Researcher: The target is monoterpene epsilon-lactone hydrolase from Pseudomonadota.

Target sequence: MVTIMVAARNKGLPLPAGGVSISPWANLEHTGVSMTNREGLDPLNTKAGLDFLARTFLGDALPNHPMASPVFADVTGLPPVLVQIGENELMLSDAMRLATHLGDNRVRVNLEVWPGMFHAWHFFSTLQPEAVQALESSVAFMKAGPAGCCEVIINDELNNGRD

Starting minibinder sequence: GNNMEINIKNVGDLELRIEMRGGSVPASVRRELMAILEEMMTEPRPSLARKEAYIRRMRRVAEAARNPDIRIEVRRQ

Folding the sequences together gives this model.
Amino acid sequence: MVTIMVAARNKGLPLPAGGVSISPWANLEHTGVSMTNREGLDPLNTKAGLDFLARTFLGDALPNHPMASPVFADVTGLPPVLVQIGENELMLSDAMRLATHLGDNRVRVNLEVWPGMFHAWHFFSTLQPEAVQALESSVAFMKAGPAGCCEVIINDELNNGRD
Amino acid sequence: GNNMEINIKNVGDLELRIEMRGGSVPASVRRELMAILEEMMTEPRPSLARKEAYIRRMRRVAEAARNPDIRIEVRRQ
């Protein structure tokens, strides 16, 4: 989500009114504390698996390249961003660092940390009631995002910010 | 102008909300609050007393900054 908005801004394309970043893979260097101390709690990821996927995705590119790792990107001028991350995700620390980076650059950011949740729990609505709750929270953010006079109808129907 | 809002959903019997409004909150204060939050959220299975100690640390940082644009709200279930 954030990387797409950075690319659109750089190309002079219109930006959405806001965006939702679900379980972001925000730092392909994998330097966040949770990458090791959440091992075994995330049923979808291991550090070794993420290291392999990063090498495969990057090829010869460096893991700190701004278009690969949005924690290093110039995020100035981006619209409001909601970051949703589970407490048990390996990516927890780097998602929090992404939220901090957005705030440091004057981007409106909401960070939600969902206790007990794992990577992309949103897709497990039949097993995790928190999946529906997180999706409802993201809809509420999009409806309130351009917190002015007319955003409620347009943002919800356009569904303009998803990972 | 730009706000940062943090919501910790269902932290045991607590809900924690941190709001930092506009550009008046210094980056050093924001980073210090986020560092304490990261310690709290990455500690394996912290007791309620441990969570409350982290929250008290965050409140002390906010109080030392004397900045009305920082709000820390805690609700019990």

Modeller: All structures and binding changes discussed here are computational predictions rather than experimental observations.

Researcher: The first candidate is E5R/M34E, in the binder's first strand and first helix. How does it fare?

Modeller: It is predicted to bind far more weakly than the starting design, which remains the current lead. Binder Glu5 pairs its backbone with target Val109 and Leu111 and hydrogen-bonds to Asn110, while binder Met34 rests against target Met96 and Thr100. The candidate has no reliable placement. Burying a charge at position 34 could be costly, but either mutation may be responsible.

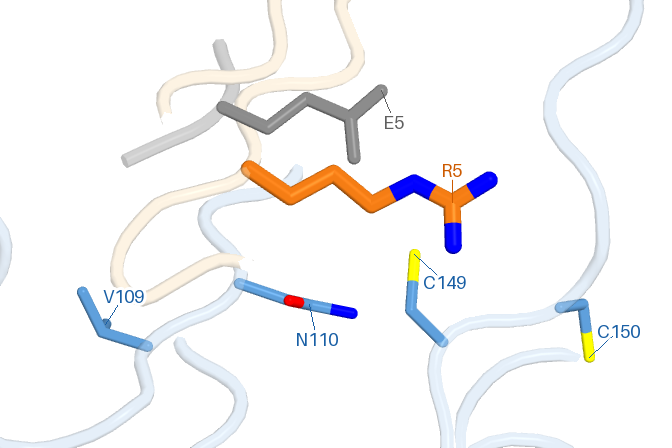
E5R near target Val109 and Asn110, with the old side chain gray, the new one orange and target residues blue. Each close-up shows one of several predicted models, with close polar atoms joined by dashes; the text counts only contacts that most of the models share.

Researcher: What about E15H/S24D, in the second strand and a loop?

Modeller: The pair is predicted to be tolerated, with binding about unchanged, and is not kept. Neither position steadily contacts the target before or after, which probably explains the indifference.

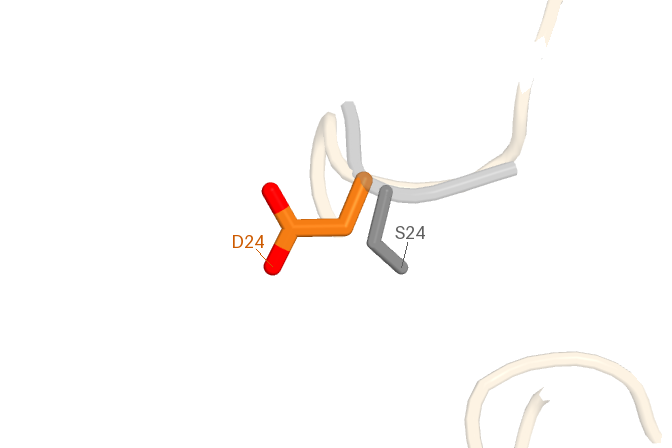
S24D, with no target residue close enough to draw.

Researcher: And E38M/T42W, both in the first helix?

Modeller: This is a poorer predicted binder. Binder Glu38 hydrogen-bonds to target Ser93 and lies against Met96, and binder Thr42 makes a backbone hydrogen bond to target Asn37. The new contacts are uncertain. Methionine is unlikely to replace glutamate's bond, and tryptophan may be too bulky.

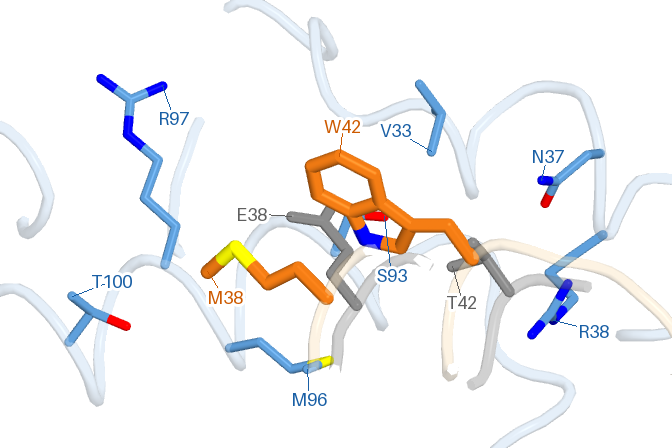
E38M/T42W beside target Asn37, Arg38, Ser93 and Met96.

Researcher: What does M4I/N10G do, in the first strand and the following loop?

Modeller: It is predicted to impair binding. Binder Met4 reaches target Ala99 and Val109, whereas the shorter, branched isoleucine reaches only Val109. Position 10 just grazes target Pro115 either way. Binder Met34 also loses target Met96, and a new backbone hydrogen bond from binder Thr42 to target Arg38 apparently does not compensate.

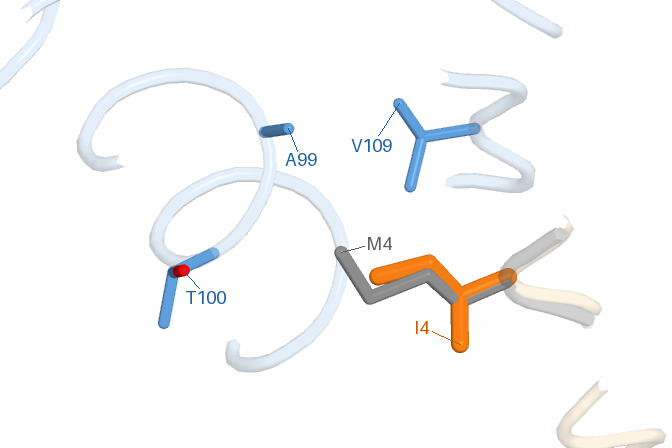
M4I beside target Ala99, Thr100 and Val109.

Researcher: What happens with N2F/M4I, near the binder's N terminus?

Modeller: It is predicted to bind more weakly. Binder Asn2 hydrogen-bonds to the backbone of target Arg106 and touches Val107, but phenylalanine only brushes target Arg108. Isoleucine again misses target Ala99. The binder shifts, its Arg30 and Met34 losing their packing against target Asp104 and Met96, respectively. M4I is a shared suspect, though not isolated.

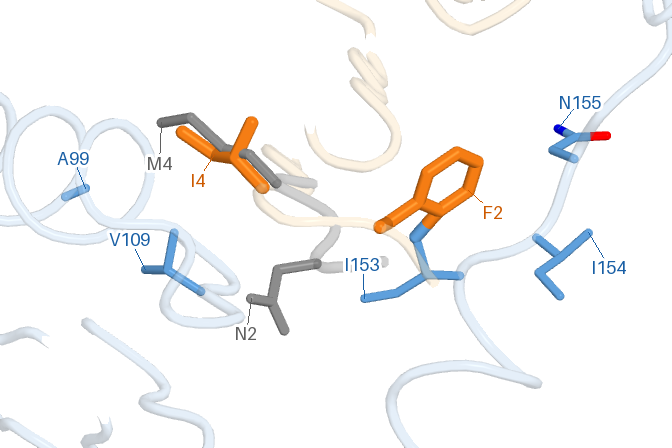
N2F/M4I near target Ala99 and Val109, with the old binder laid onto the new pose.

Researcher: How does E5N/T42S fare, in the first strand and helix?

Modeller: It is predicted to diminish binding. Binder Asn5 keeps the strand pairing and the hydrogen bond to target Asn110, and adds packing there. Binder Ser42, however, loses threonine's backbone bond to target Asn37 and only skims the surface, making it the likelier cause.

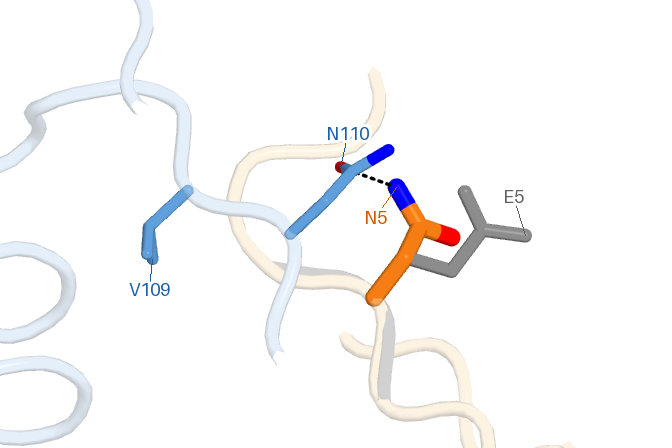
E5N beside target Val109 and Asn110.

Researcher: How about M4L/R31M, in the same strand and helix?

Modeller: That is predicted to be very damaging. In the current lead, Met4 contacts target Ala99 and Val109, and binder Arg31 forms a salt bridge with target Asp104. No dependable complex emerges, but neutral methionine cannot supply that charge pair, and leucine may fit less well at position 4.

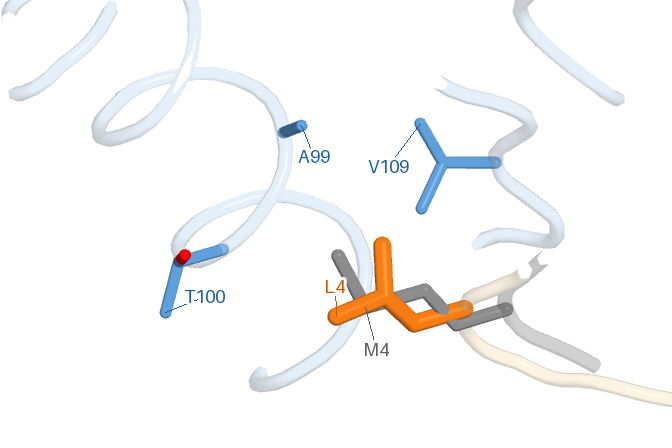
M4L beside target Ala99, Thr100 and Val109.

Researcher: And K9Q/R31P, in the loop after the first strand and in the helix?

Modeller: This is a much poorer predicted binder. Binder Lys9 lies along target Glu112 and Trp114 and pairs its backbone with Val113. The candidate's placement is uncertain. Proline removes the charge facing target Asp104 and may distort the helix, while glutamine loses lysine's length and charge.

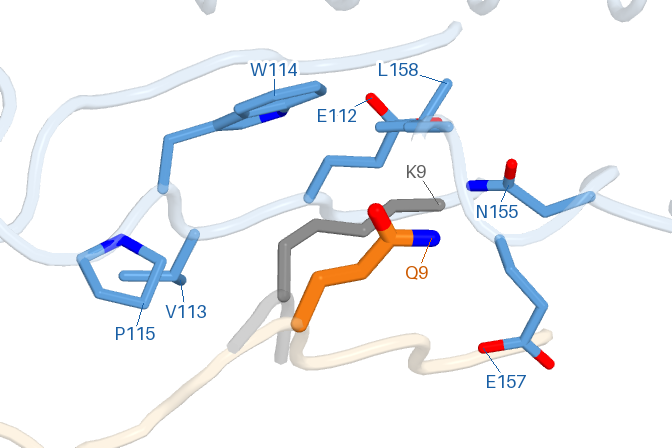
K9Q near target Glu112, Val113, Trp114 and Pro115.

Researcher: What does R31E/L37G do within the first helix?

Modeller: It is predicted to impair binding. Binder Glu31 replaces the salt bridge with a like charge close to target Asp104, and binder Gly37 gives up most of leucine's contact with target Met96. Repulsion and lost hydrophobic packing could both contribute.

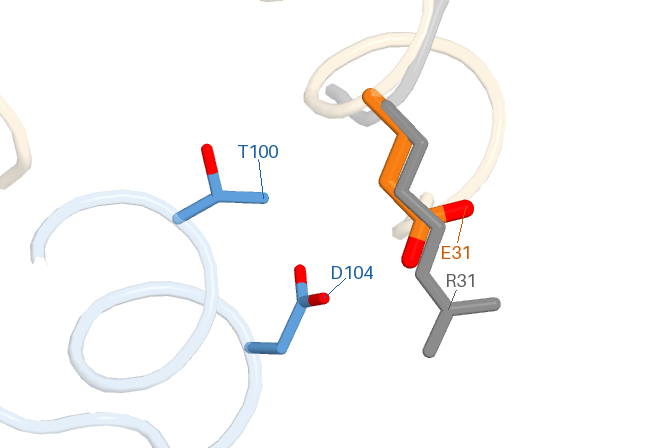
R31E near target Thr100 and Asp104.

Researcher: What about G22P/L37M, in a loop and the first helix?

Modeller: The candidate is predicted to bind far more weakly. Binder Gly22 has no lasting target contact, while binder Leu37 rests on target Met96. Without a trustworthy new pose, the contacts do not explain the loss. Proline may force the loop into an unsuitable shape.

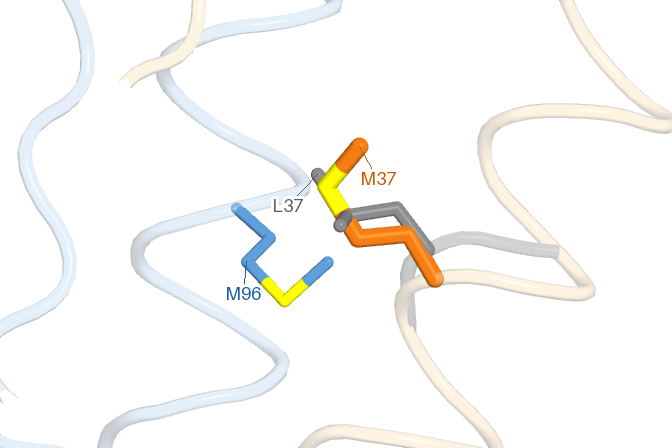
L37M beside target Met96.

Researcher: How does V11D/E43D fare, with both mutations in loops?

Modeller: It is predicted to boost binding greatly and becomes the current lead. Binder Val11 only grazes target Pro115, whereas aspartate settles against it. Binder Glu43 brushes target Arg38, and the shorter aspartate makes no consistent contact. The closer fit at Pro115 may help, but these small changes hardly explain so large a gain, and neither mutation is isolated.

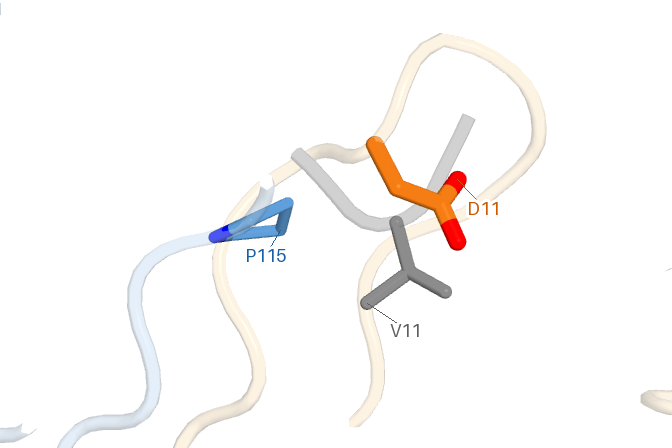
V11D beside target Pro115.

Researcher: On that background, what does N7Y/L37F do in the first strand and helix?

Modeller: It is predicted to diminish binding. Binder Tyr7 keeps asparagine's backbone bonds to target Leu111 and Val113, and binder Phe37 reaches target Val113 as well as Met96. Binder Met41 also gains Met96, but binder Ile8, Arg30 and Met34 lose target Val113, Thr100 and Met96, respectively. The added bulk may displace well-placed neighbours.

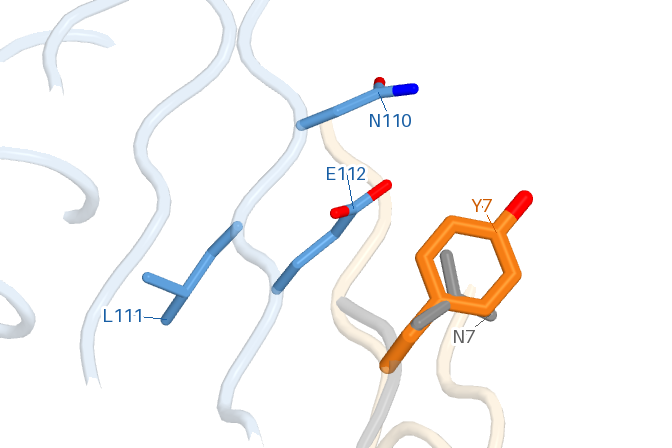
N7Y near target Asn110, Leu111 and Glu112.

Researcher: And I6M/N7F, side by side in the first strand?

Modeller: This pair is predicted to be highly damaging. Binder Met6 contacts target Leu111 as isoleucine does. Binder Phe7 retains the strand pairing and leans on target Glu112, while binder Lys9 loses its packing there. The ring may crowd out the lysine, though the contacts only partly explain the size of the drop.

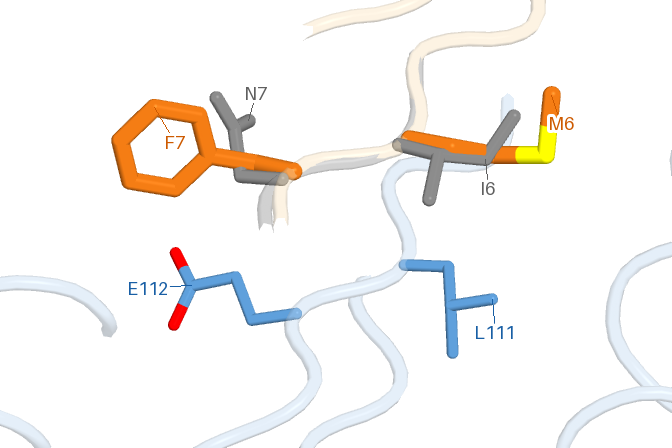
I6M/N7F beside target Leu111 and Glu112.

Researcher: What happens with R30D/M34Q, one helical turn apart?

Modeller: It is predicted to impair binding severely. Binder Arg30 lies against target Thr100 and Gly103 and forms a salt bridge with Asp104, while binder Met34 covers target Met96 and Thr100. The new arrangement is unresolved, but aspartate could repel Asp104, and polar glutamine may suit Met96 poorly.

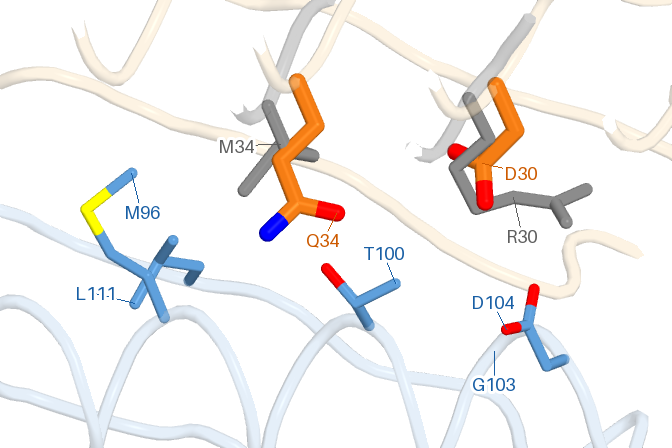
R30D/M34Q near target Met96, Thr100, Gly103 and Asp104.

Researcher: How about K9L/M34Q?

Modeller: It is a far poorer predicted binder. In the current lead, Lys9 forms a salt bridge with target Glu112, which leucine cannot make, and glutamine again puts a polar group at binder position 34. With no reliable complex, either change could be at fault.

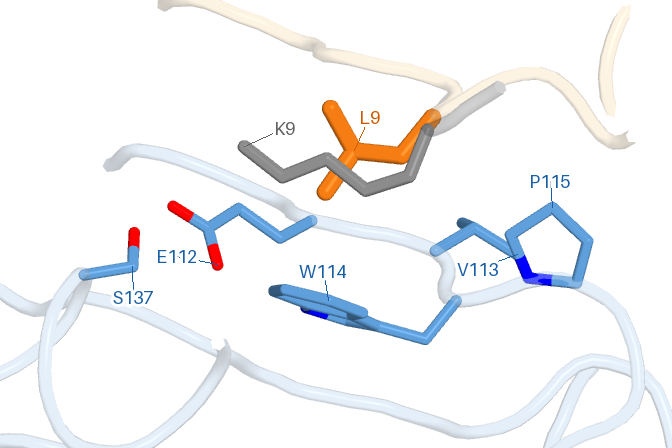
K9L near target Glu112, Val113 and Trp114.

Researcher: What does M4H/R31A do in the first strand and helix?

Modeller: It is predicted to diminish binding sharply. Binder His4 keeps target Val109 but misses Ala99, and binder Ala31 loses the bridge to target Asp104. Binder Arg30 also loses packing against target Thr100 and Asp104, and binder Asp11 leaves target Pro115. These losses seem to outweigh a new contact between binder Thr42 and target Val33.

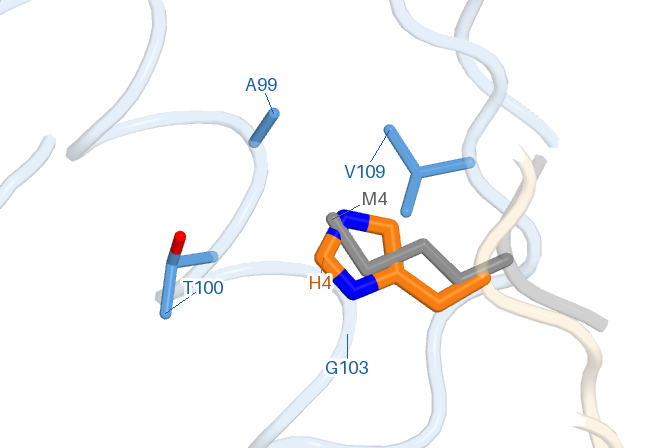
M4H near target Ala99, Thr100, Gly103 and Val109.

Researcher: And D13S/G23N, both in loops?

Modeller: The pair is predicted to improve binding and joins the current lead. Binder position 13 has no regular target contact before or after. Binder Gly23 makes a backbone hydrogen bond to target Arg106, whereas asparagine packs against that residue, and binder Asn2 stops doing so. This exchange may be favorable, although an indirect effect of D13S is also possible.

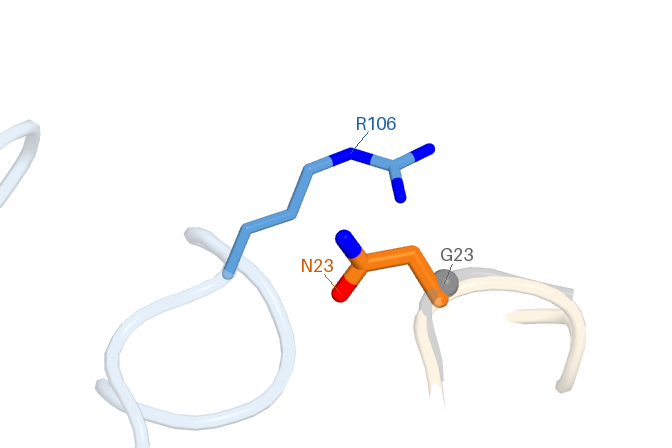
G23N beside target Arg106.

Researcher: What about N3W/M41Y, in the first strand and helix?

Modeller: It is predicted to bind more weakly. Binder Trp3 still pairs with target Val109 and gains Arg108, but loses asparagine's hydrogen bond to the Val107 backbone. Binder Tyr41 keeps methionine's contacts with target Arg38, Glu87 and Val113 and adds Leu92. Binder Asn2 and Thr42 gain packing too, while binder Met34 loses target Thr100. The extra contacts apparently do not repay those lost.

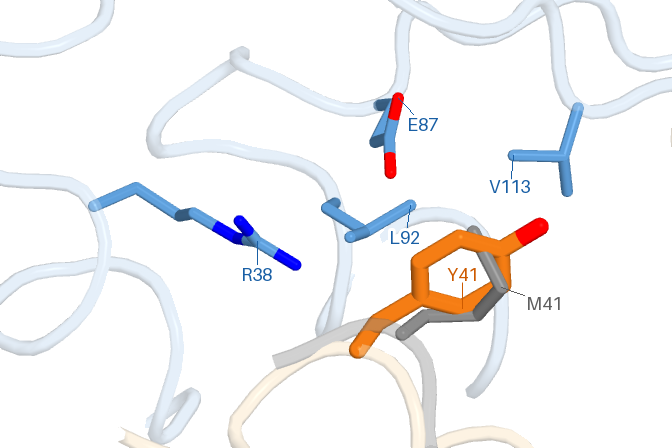
M41Y among target Arg38, Glu87, Leu92 and Val113.

Researcher: How does I6K/D43F fare, in the first strand and the loop after the helix?

Modeller: It is predicted to be severely damaging. Binder Ile6 sits against target Leu111, while binder Asp43 only skims target Arg38. The candidate cannot be placed with confidence. A charge at the hydrophobic Leu111 contact is the likelier problem, though it is not isolated.

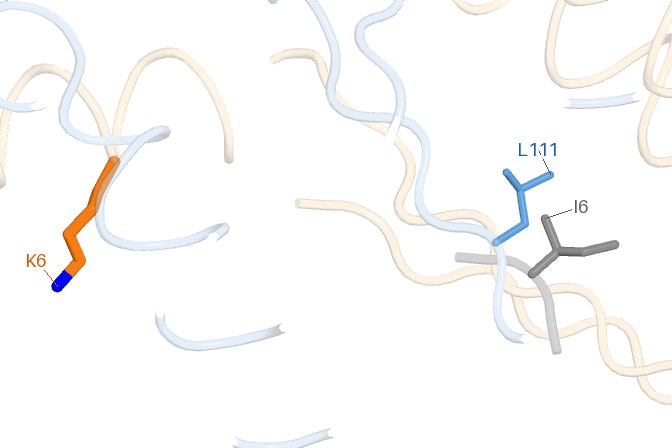
I6K beside target Leu111, with the candidate laid onto the earlier design's pose.

Researcher: Which design comes out best overall?

Modeller: The one carrying V11D/D13S/G23N/E43D. It is predicted to bind far more tightly than the starting design, with a confidently modelled interface.

Final sequence: GNNMEINIKNDGSLELRIEMRGNSVPASVRRELMAILEEMMTDPRPSLARKEAYIRRMRRVAEAARNPDIRIEVRRQ

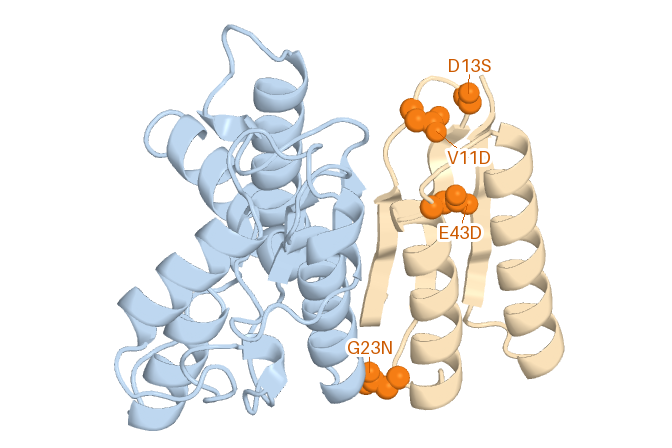
The final complex, with the target pale blue, the binder pale orange and side chains that differ from the start as orange spheres.

Researcher: What does this target want from a binder?

Modeller: The predictions favor a strand and adjoining loop whose backbone, at binder positions 3, 5, 7 and 9, pairs with target Val109, Leu111 and Val113. Between those positions, binder Met4, Ile6 and Ile8 supply hydrophobic packing, with methionine reaching target Ala99 where isoleucine and histidine do not.

They also favor positive side chains facing the target's acids: binder Lys9 at target Glu112, and binder Arg30 and Arg31 at target Asp104. Along the helix, nonpolar binder Met34, Leu37 and Met41 cover target Met96, Thr100 and Val113, while binder Glu38 and Thr42 hydrogen-bond to target Ser93 and Asn37.

The predicted gains come from loop mutations, with small polar side chains at binder positions 11 and 23 meeting target Pro115 and Arg106. Because mutations come in pairs, individual preferences remain inferences. Overall, the predictions argue against removing the positive charges, putting polar groups at hydrophobic contacts, introducing proline, or crowding the strand and helix with aromatic rings.